User: How can a small helical binder cover a site where nonpolar side chains on strands lie beside proline-rich loops and charged groups? The target is a DUF3261 domain-containing protein from Chitinibacteraceae.

Target sequence: MLEVSAFGPLAQSELLTLTAGEHVVAFTARVESDGETLRVVAITPTGQRLFSITRQGNQLITEPGPLWPAQMPLAAVWRDFEMTHARANAQLGADWRRIEQNGGEEWWFRQQRQAQIVREDGKITLIRPEYQLSIEVLPE

Starting 66-residue minibinder: MSELYGFVEEILKNNPELARETLEDVYKRDPKAPELYKEFAEENPDLSKSETIRKFLKIYFEKYQR

Folding the sequences together gives this model.
């Protein structure tokens, strides 16, 4: 798990779109960090809270809302956040590698590719074997 | 929100390691869950291990916890 400083200070709203098979899901998240504490709060288009995630030191504090499927661990959501938001100079944990690829990167754990990331102006797409996650930073 | 539940079902179907992670979290938080899982597995001996975990979790969150 990366240190909170790996994501820098930031304050932004994001539109997240998940796609798997025929399912397409969109929601927004507010991401705020001072470099020591980071908080993600996800809400539906109608304003209902889906979840929150807080990083403080080495802790990962997850709070699913009533609409969040309990079968989906928020630790997995956090791993996606790390890959999509880590700064280029972030110190990776043992056995992790980032390999630059055509407008993005791949993330590898030991000898196994975990995800591919495509970075465009204003849009990040995380590609996993089972789904895609698109992230667009919303204007203020 | 039915799309979010469908999304999660789709990815758990195709990612047995993620389903196992959820089961481990359930075991940490509910001391009765290992016995409940064992009973479910014994009642459904023809299911693969990955399908046993996935189907148990669906029933567990619908019936025993929320």
């Amino acid at each position: 798990m990366l240190e909170v400083s790996a994501f820098g200070p930031l304050a932004q709203s994001e539109l997240l779109t998940l796609t798997a098979g025929e399912h397409v899901v969109a929601f927004t998240a507010r991401v705020e960090s001072d470099g020591e504490t980071l908080r993600v709060v996800a809400i539906t288009p109608t304003g209902q809270r889906l979840f929150s995630i807080t990083r403080q030191g080495n802790q990962l504090i997850t709070e699913p809302g009533p609409l969040w499927p309990a079968q989906m661990p928020l630790a997995a959501v956090w791993r996606d956040f790390e890959m999509t938001h880590a700064r280029a100079n972030a110190q990776l944990g043992a056995d992790w590698r980032r390999i630059e690829q055509n407008g993005g990167e791949e993330w590898w754990f030991r000898q196994q590719r975990q995800a591919q990331i495509v970075r465009e102006d204003g849009k990040i797409t995380l590609i996993r074997p089972e789904y895609q996650l698109s992230i667009e930073v919303l204007p203020e | 929100m039915s799309e979010l539940y469908g999304f999660v079902e789709e990815i758990l179907k195709n990612n047995p390691e993620l389903a196992r992670e959820t089961l481990e979290d359930v075991y940490k938080r509910d001391p009765k869950a290992p016995e409940l899982y064992k009973e479910f597995a014994e009642e459904n001996p023809d299911l693969s291990k990955s399908e046993t975990i996935r189907k148990f979790l669906k029933i567990y969150f619908e019936k025993y916890q929320r």

Expert: It has to bury nonpolar surface while leaving polar groups with partners or water. Initially, its first helix lies across target Leu18, Val25, Pro69 and Met72, while its second and fourth helices meet the target loop around Gln71. All structures and binding effects here are computed, and none is measured. Substitutions are always in the binder, and the contact partners named belong to the target. Each round is compared with the reference, the best design so far.

User: How do phenylalanine 7 to alanine and asparagine 15 to serine change affinity?

Expert: They are predicted to raise it, and this variant becomes the reference. In the first helix, Phe7 rests against target Leu18, Thr19, Ala20 and Tyr131, whereas Ala7 only grazes the surface. Binder Ile11 now reaches target Leu18 and Ala20, giving up Met72 and Glu130. Loop residue Ser15 keeps the contact with Glu130. Removing the ring may let the helix settle differently, but neither substitution is tested alone.

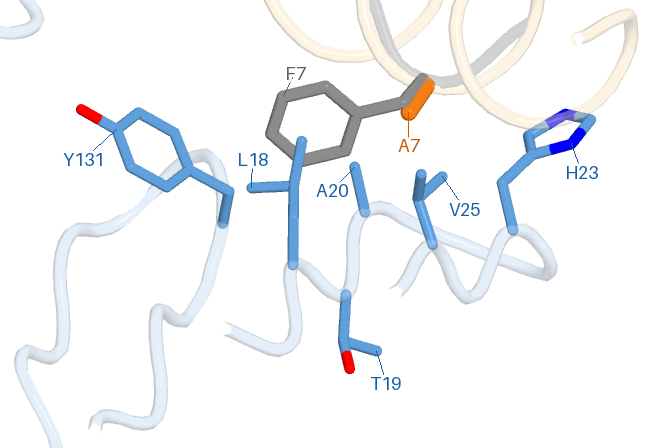
Phenylalanine 7 to alanine near target Leu18, Ala20 and Tyr131, with the old side chain gray, the new one orange and target residues blue. Only one of the repeated predictions is pictured each time, with dashes for its possible hydrogen bonds; only those that persist from model to model count as bonds in the text.

User: Could glutamate 3 to arginine, glutamate 10 to lysine and lysine 58 to tyrosine boost binding?

Expert: No, predicted binding falls sharply. Arg3 loses the hydrogen bond Glu3 makes to His23, and Lys10 keeps Ala20 but loses Gly21. In the fourth helix, Tyr58 gives up a faint contact with Gln71. Reversing both charges on the first helix may suit this edge of the site poorly.

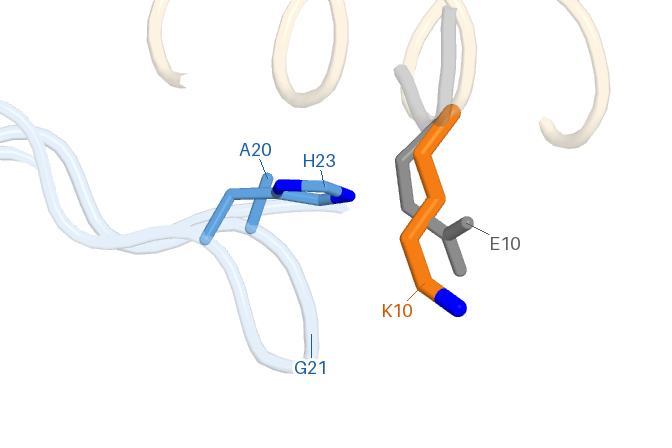
Glutamate 10 to lysine beside target Ala20, Gly21 and His23.

User: Is the binder worse than the reference after serine 15 to tyrosine, glutamate 17 to glutamine and threonine 22 to isoleucine?

Expert: Yes, it is expected to bind far worse. Tyr15 still meets Glu130, and Gln17 gains a hydrogen bond to Gln112 where glutamate has no steady partner. Ile22, in the second helix, trades threonine's hydrogen bond to the Gln71 backbone for contact with Pro73, which binder Glu21 loses. The added bulk may cost more than the new bond returns.

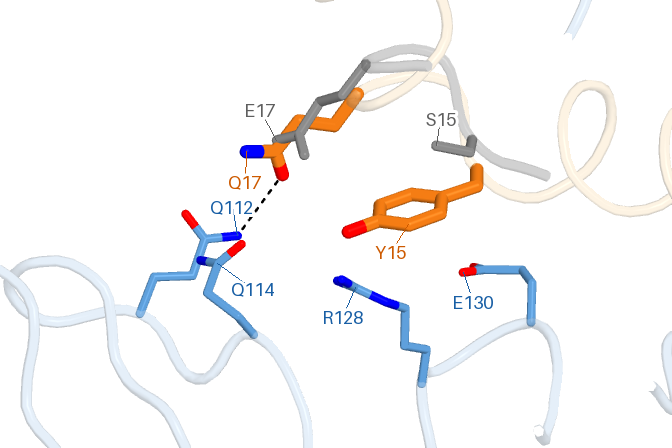
Serine 15 to tyrosine and glutamate 17 to glutamine near target Gln112 and Glu130.

User: Tag this variant as better, worse or a tie: glutamate 3 to leucine, glutamate 10 to asparagine and leucine 12 to proline.

Expert: Worse, by a large predicted margin. The original residues meet His23, the Ala20–Gly21 stretch and Gln71, respectively. The variant cannot be placed reliably, so its contacts are unknown. Proline lacks a backbone amide hydrogen and could distort the first helix.

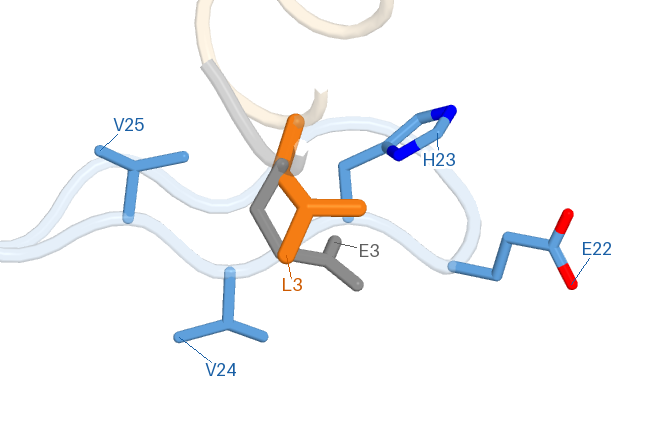
Glutamate 3 to leucine near target His23, Val24 and Val25.

User: Would glutamate 10 to valine, leucine 57 to glutamine and lysine 58 to threonine disrupt binding?

Expert: Yes, modelled binding is severely disrupted. Val10 retains Ala20 but not Gly21, and both fourth-helix positions lose their light touch on Gln71. Such small contact changes do not explain so large a drop.

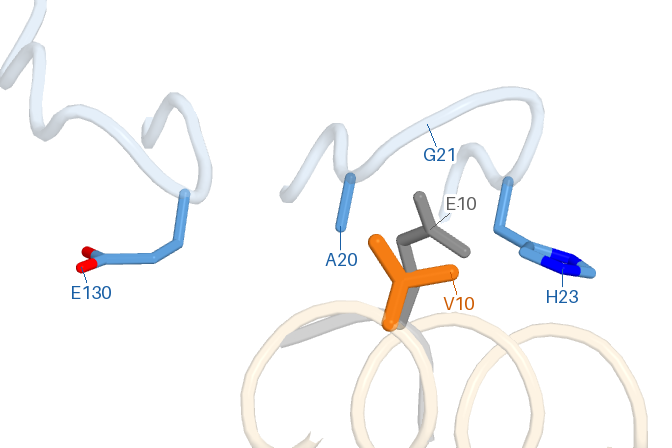
Glutamate 10 to valine near target Ala20 and Gly21.

User: What do leucine 4 to alanine and asparagine 14 to isoleucine do to affinity?

Expert: They are predicted to lower it greatly. At opposite ends of the first helix, Leu4 nestles among Val25, Trp68 and Pro69, and Asn14 lies against Glu130. No dependable bound arrangement emerges for the variant. Alanine may underfill the nonpolar patch, while isoleucine may be a poor neighbor for a carboxylate.

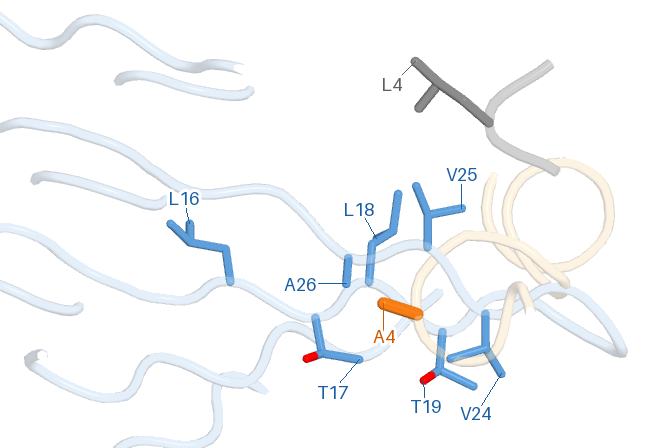
Leucine 4 to alanine, overlaid on the earlier design's pose, near target Leu18, Val24 and Val25.

User: Could valine 8 to tryptophan and glutamine 65 to tryptophan strengthen binding?

Expert: No, computed binding is much weaker. Val8 fits against Pro69 and Met72, while Gln65, in the tail, has no lasting partner. The variant's placement is uncertain. An indole at position 8 plausibly crowds the target loop, though the other tryptophan may contribute.

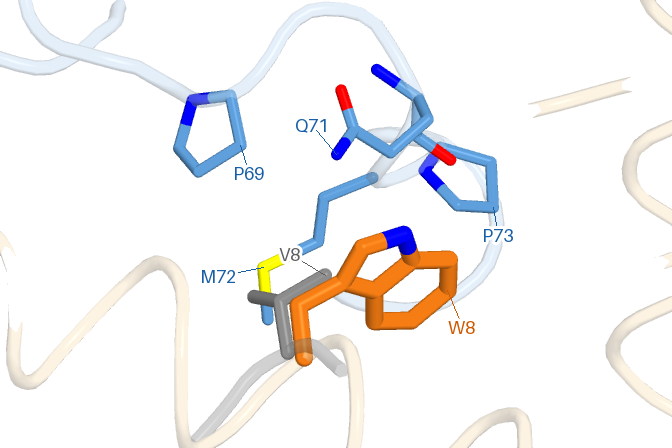
Valine 8 to tryptophan beside target Pro69, Gln71 and Met72.

User: Is binding worse after tyrosine 5 to phenylalanine, leucine 12 to phenylalanine and serine 15 to asparagine?

Expert: Yes, far worse in the prediction. Phe5 keeps Pro69 but lacks the hydroxyl that bonds to the Leu67 backbone. Phe12 adds Met72 to its Gln71 contact, and Asn15 gains a hydrogen bond to Glu130. However, binder Glu21 leaves Pro73 and binder Thr22 leaves Gln71, suggesting that the local gains come at the second helix's expense.

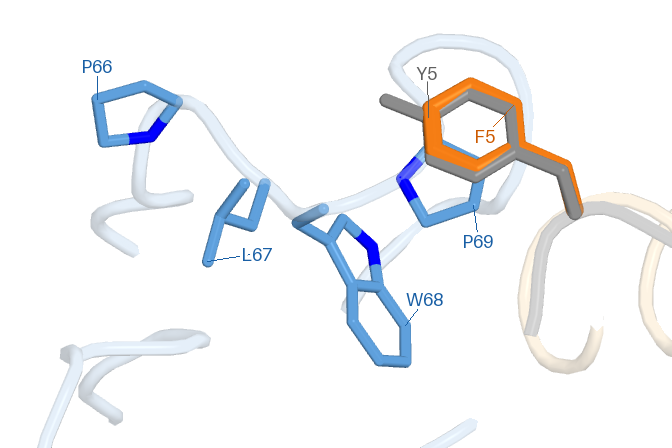
Tyrosine 5 to phenylalanine near target Leu67 and Pro69.

User: Better, worse or a tie: alanine 7 to valine with phenylalanine 61 to isoleucine?

Expert: Much worse, as modelled. Valine presses on target Leu18, His23, Val24 and Val25, a surface alanine only skims, while binder Ile11 loses target Leu18 and Ala20. Ile61 keeps the ring's partners, Ala70 and Gln71. Branched valine may prop the helix away, although losing the aromatic ring could also matter.

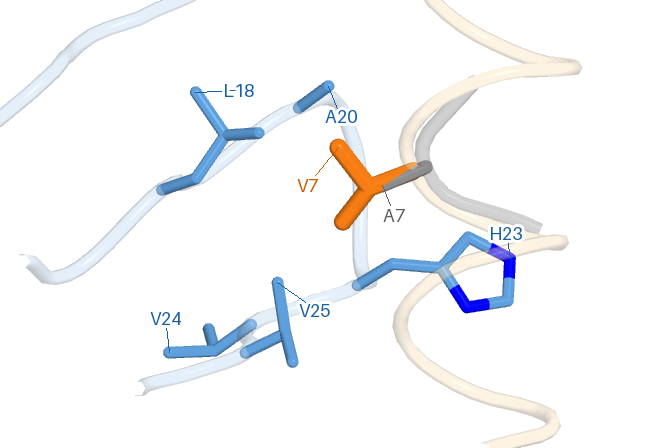
Alanine 7 to valine near target Leu18, His23 and Val25.

User: Would methionine 1 to serine, threonine 22 to alanine and lysine 63 to alanine disrupt binding?

Expert: No, they enhance predicted binding, and all three enter the reference. Ser1 drops methionine's contact with Leu67, and position 63 stays off the target. Ala22 exchanges the hydrogen bond to the Gln71 backbone for packing against Pro73. Binder Val8 gains Gln71, while binder Tyr5 loses its bond to Leu67. Unlike the earlier isoleucine, alanine reaches Pro73 with binder Glu21 still in contact, so a compact fit may matter more than those hydrogen bonds.

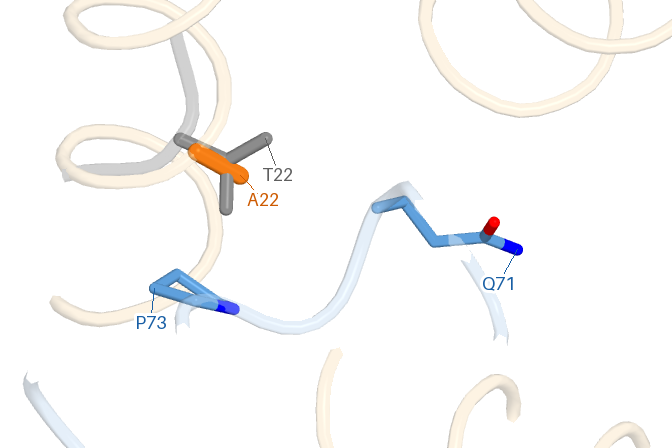
Threonine 22 to alanine beside target Gln71 and Pro73.

User: How do glutamate 10 to asparagine and aspartate 46 to glycine affect affinity?

Expert: Predicted affinity is about unchanged, so the reference stays. Asn10 holds Ala20 and loses Gly21, and loop position 46 has no steady partner either way. Losing Gly21 is therefore unlikely to explain, by itself, the earlier drops involving position 10.

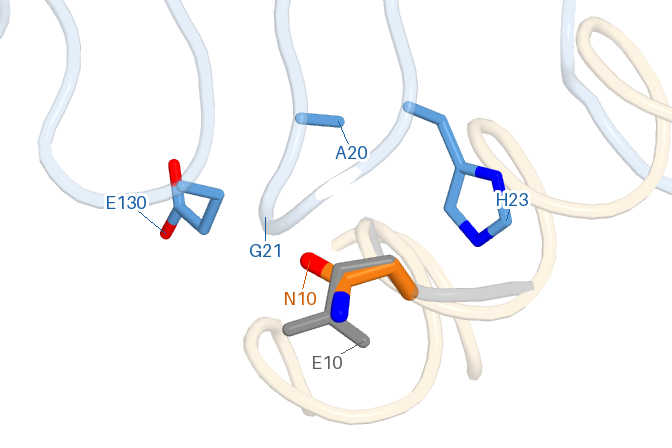
Glutamate 10 to asparagine near target Ala20 and Gly21.

User: Could glycine 6 to glutamate, serine 50 to threonine and phenylalanine 61 to tyrosine boost binding?

Expert: Yes, binding is expected to improve, and all three are carried forward. Glu6 lies against His23, which glycine hardly reaches. Tyr61 retains Ala70 and Gln71, and position 50 remains off the interface. Binder Glu3 gains Val25 and binder Glu9 hydrogen-bonds to Gln71, although binder Glu17 approaches the like-charged Glu130. Replacing glycine may also steady the helix, but the credit cannot be divided.

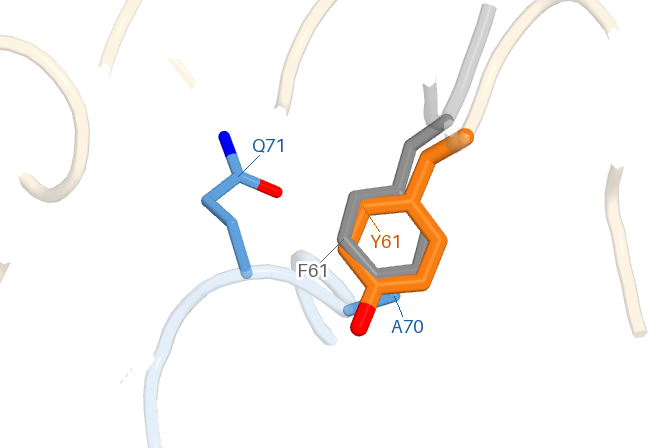
Phenylalanine 61 to tyrosine beside target Ala70 and Gln71.

User: Is the binder worse after glutamate 17 to threonine and leucine 18 to aspartate?

Expert: Yes, its computed binding is far worse. Binder Leu18, in the second helix, lightly borders Met72, Pro73, Ala76, Arg79 and Tyr131. The variant has no trustworthy pose. A carboxylate in these mostly nonpolar surroundings may outweigh any relief from removing the charge near Glu130.

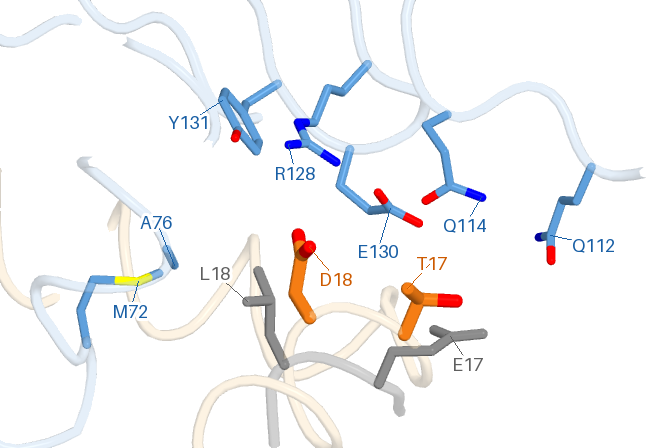
Leucine 18 to aspartate and glutamate 17 to threonine near target Met72, Glu130 and Tyr131.

User: Which tag fits glutamate 3 to tyrosine, tyrosine 5 to phenylalanine and alanine 7 to proline: better, worse or tie?

Expert: Worse, with a large predicted loss. Tyr3 gives up the His23 hydrogen bond, reaches Thr44, Pro45 and Leu50, and bonds to the backbones of Ala26 and Leu67. Phe5 loosens from Pro69, while Pro7 leans more firmly on target Leu18, His23 and Val25. The new contacts may reflect a distorted, shifted helix.

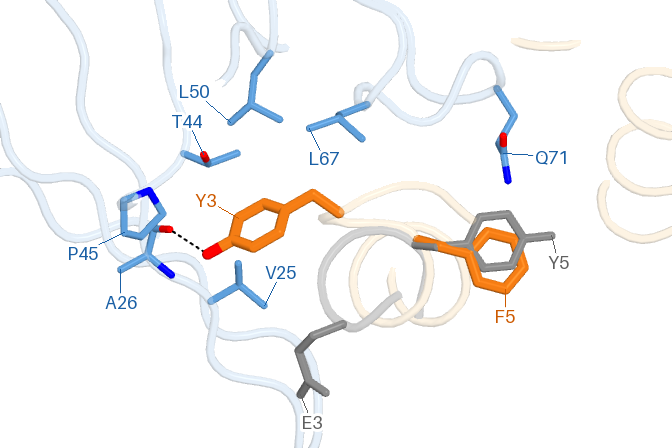
Glutamate 3 to tyrosine and tyrosine 5 to phenylalanine near target Val25, Thr44 and Leu67, with the old binder overlaid on the new pose.

User: Would leucine 12 to isoleucine and glutamate 17 to glutamine disrupt binding?

Expert: Yes, modelled binding weakens. Ile12 only brushes Gln71, where leucine sits snugly. Gln17 removes the like-charge pairing with Glu130 but scarcely reaches Arg79 and Gln114, and binder Glu10 loses Gly21. Poorer packing at position 12 may outweigh the electrostatic relief.

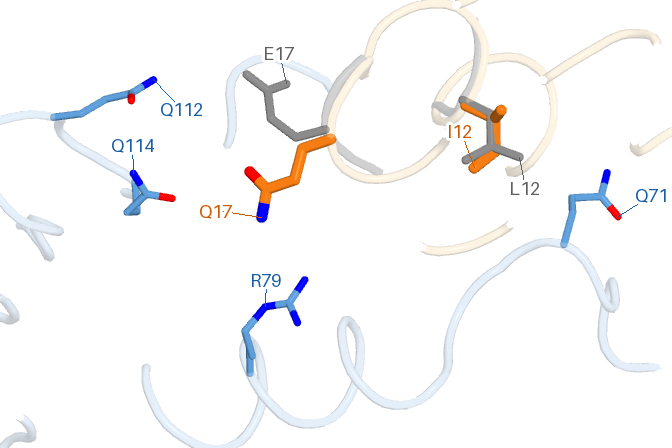
Leucine 12 to isoleucine and glutamate 17 to glutamine near target Gln71, Arg79 and Gln114.

User: How does affinity respond to glutamate 3 to valine, leucine 4 to tryptophan and leucine 12 to serine?

Expert: It is predicted to fall steeply. Trp4 keeps leucine's partners and adds Ala26, Phe27, Thr44 and Leu50. Yet Val3 holds only Val25, binder Glu6 also leaves His23, and Ser12 hardly reaches Gln71. The broader nonpolar contact apparently fails to repay those losses.

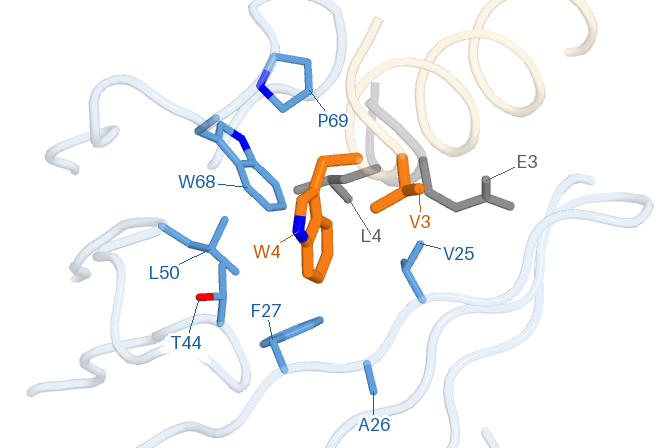
Leucine 4 to tryptophan and glutamate 3 to valine near target Val25, Phe27 and Trp68.

User: Which design comes out best, and what does this target want?

Expert: The best, predicted to bind far better than the start, carries Ser1, Glu6, Ala7, Ser15, Ala22, Thr50, Tyr61 and Ala63.

Its sequence: SSELYEAVEEILKNSPELAREALEDVYKRDPKAPELYKEFAEENPDLSKTETIRKFLKIYYEAYQR

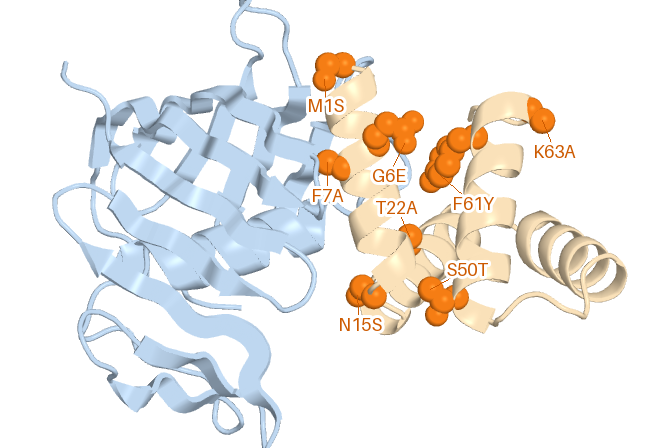
The whole final complex, with the target pale blue, the binder pale orange and side chains that differ from the start as orange spheres.

The predictions favor a first helix with medium-sized aliphatic side chains: Leu4 on target Val25, Trp68 and Pro69; Val8 on Pro69, Gln71 and Met72; Ile11 on target Leu18, Ala20 and Tyr131; and Leu12 on Gln71. Around them, binder Glu3, Glu9 and Ser15 hydrogen-bond to His23, Gln71 and Glu130, respectively, and binder Glu21 forms a salt bridge with Arg79.

They also favor small residues at binder positions 7 and 22, glutamate at 6 and an aromatic ring at 61, while position 10 appears to tolerate asparagine. They disfavor variants with proline in the first helix, tryptophan at 4 or 8, aspartate at 18, or replacements for Glu3 or Leu12. Because the substitutions come in groups, each of these preferences remains an inference.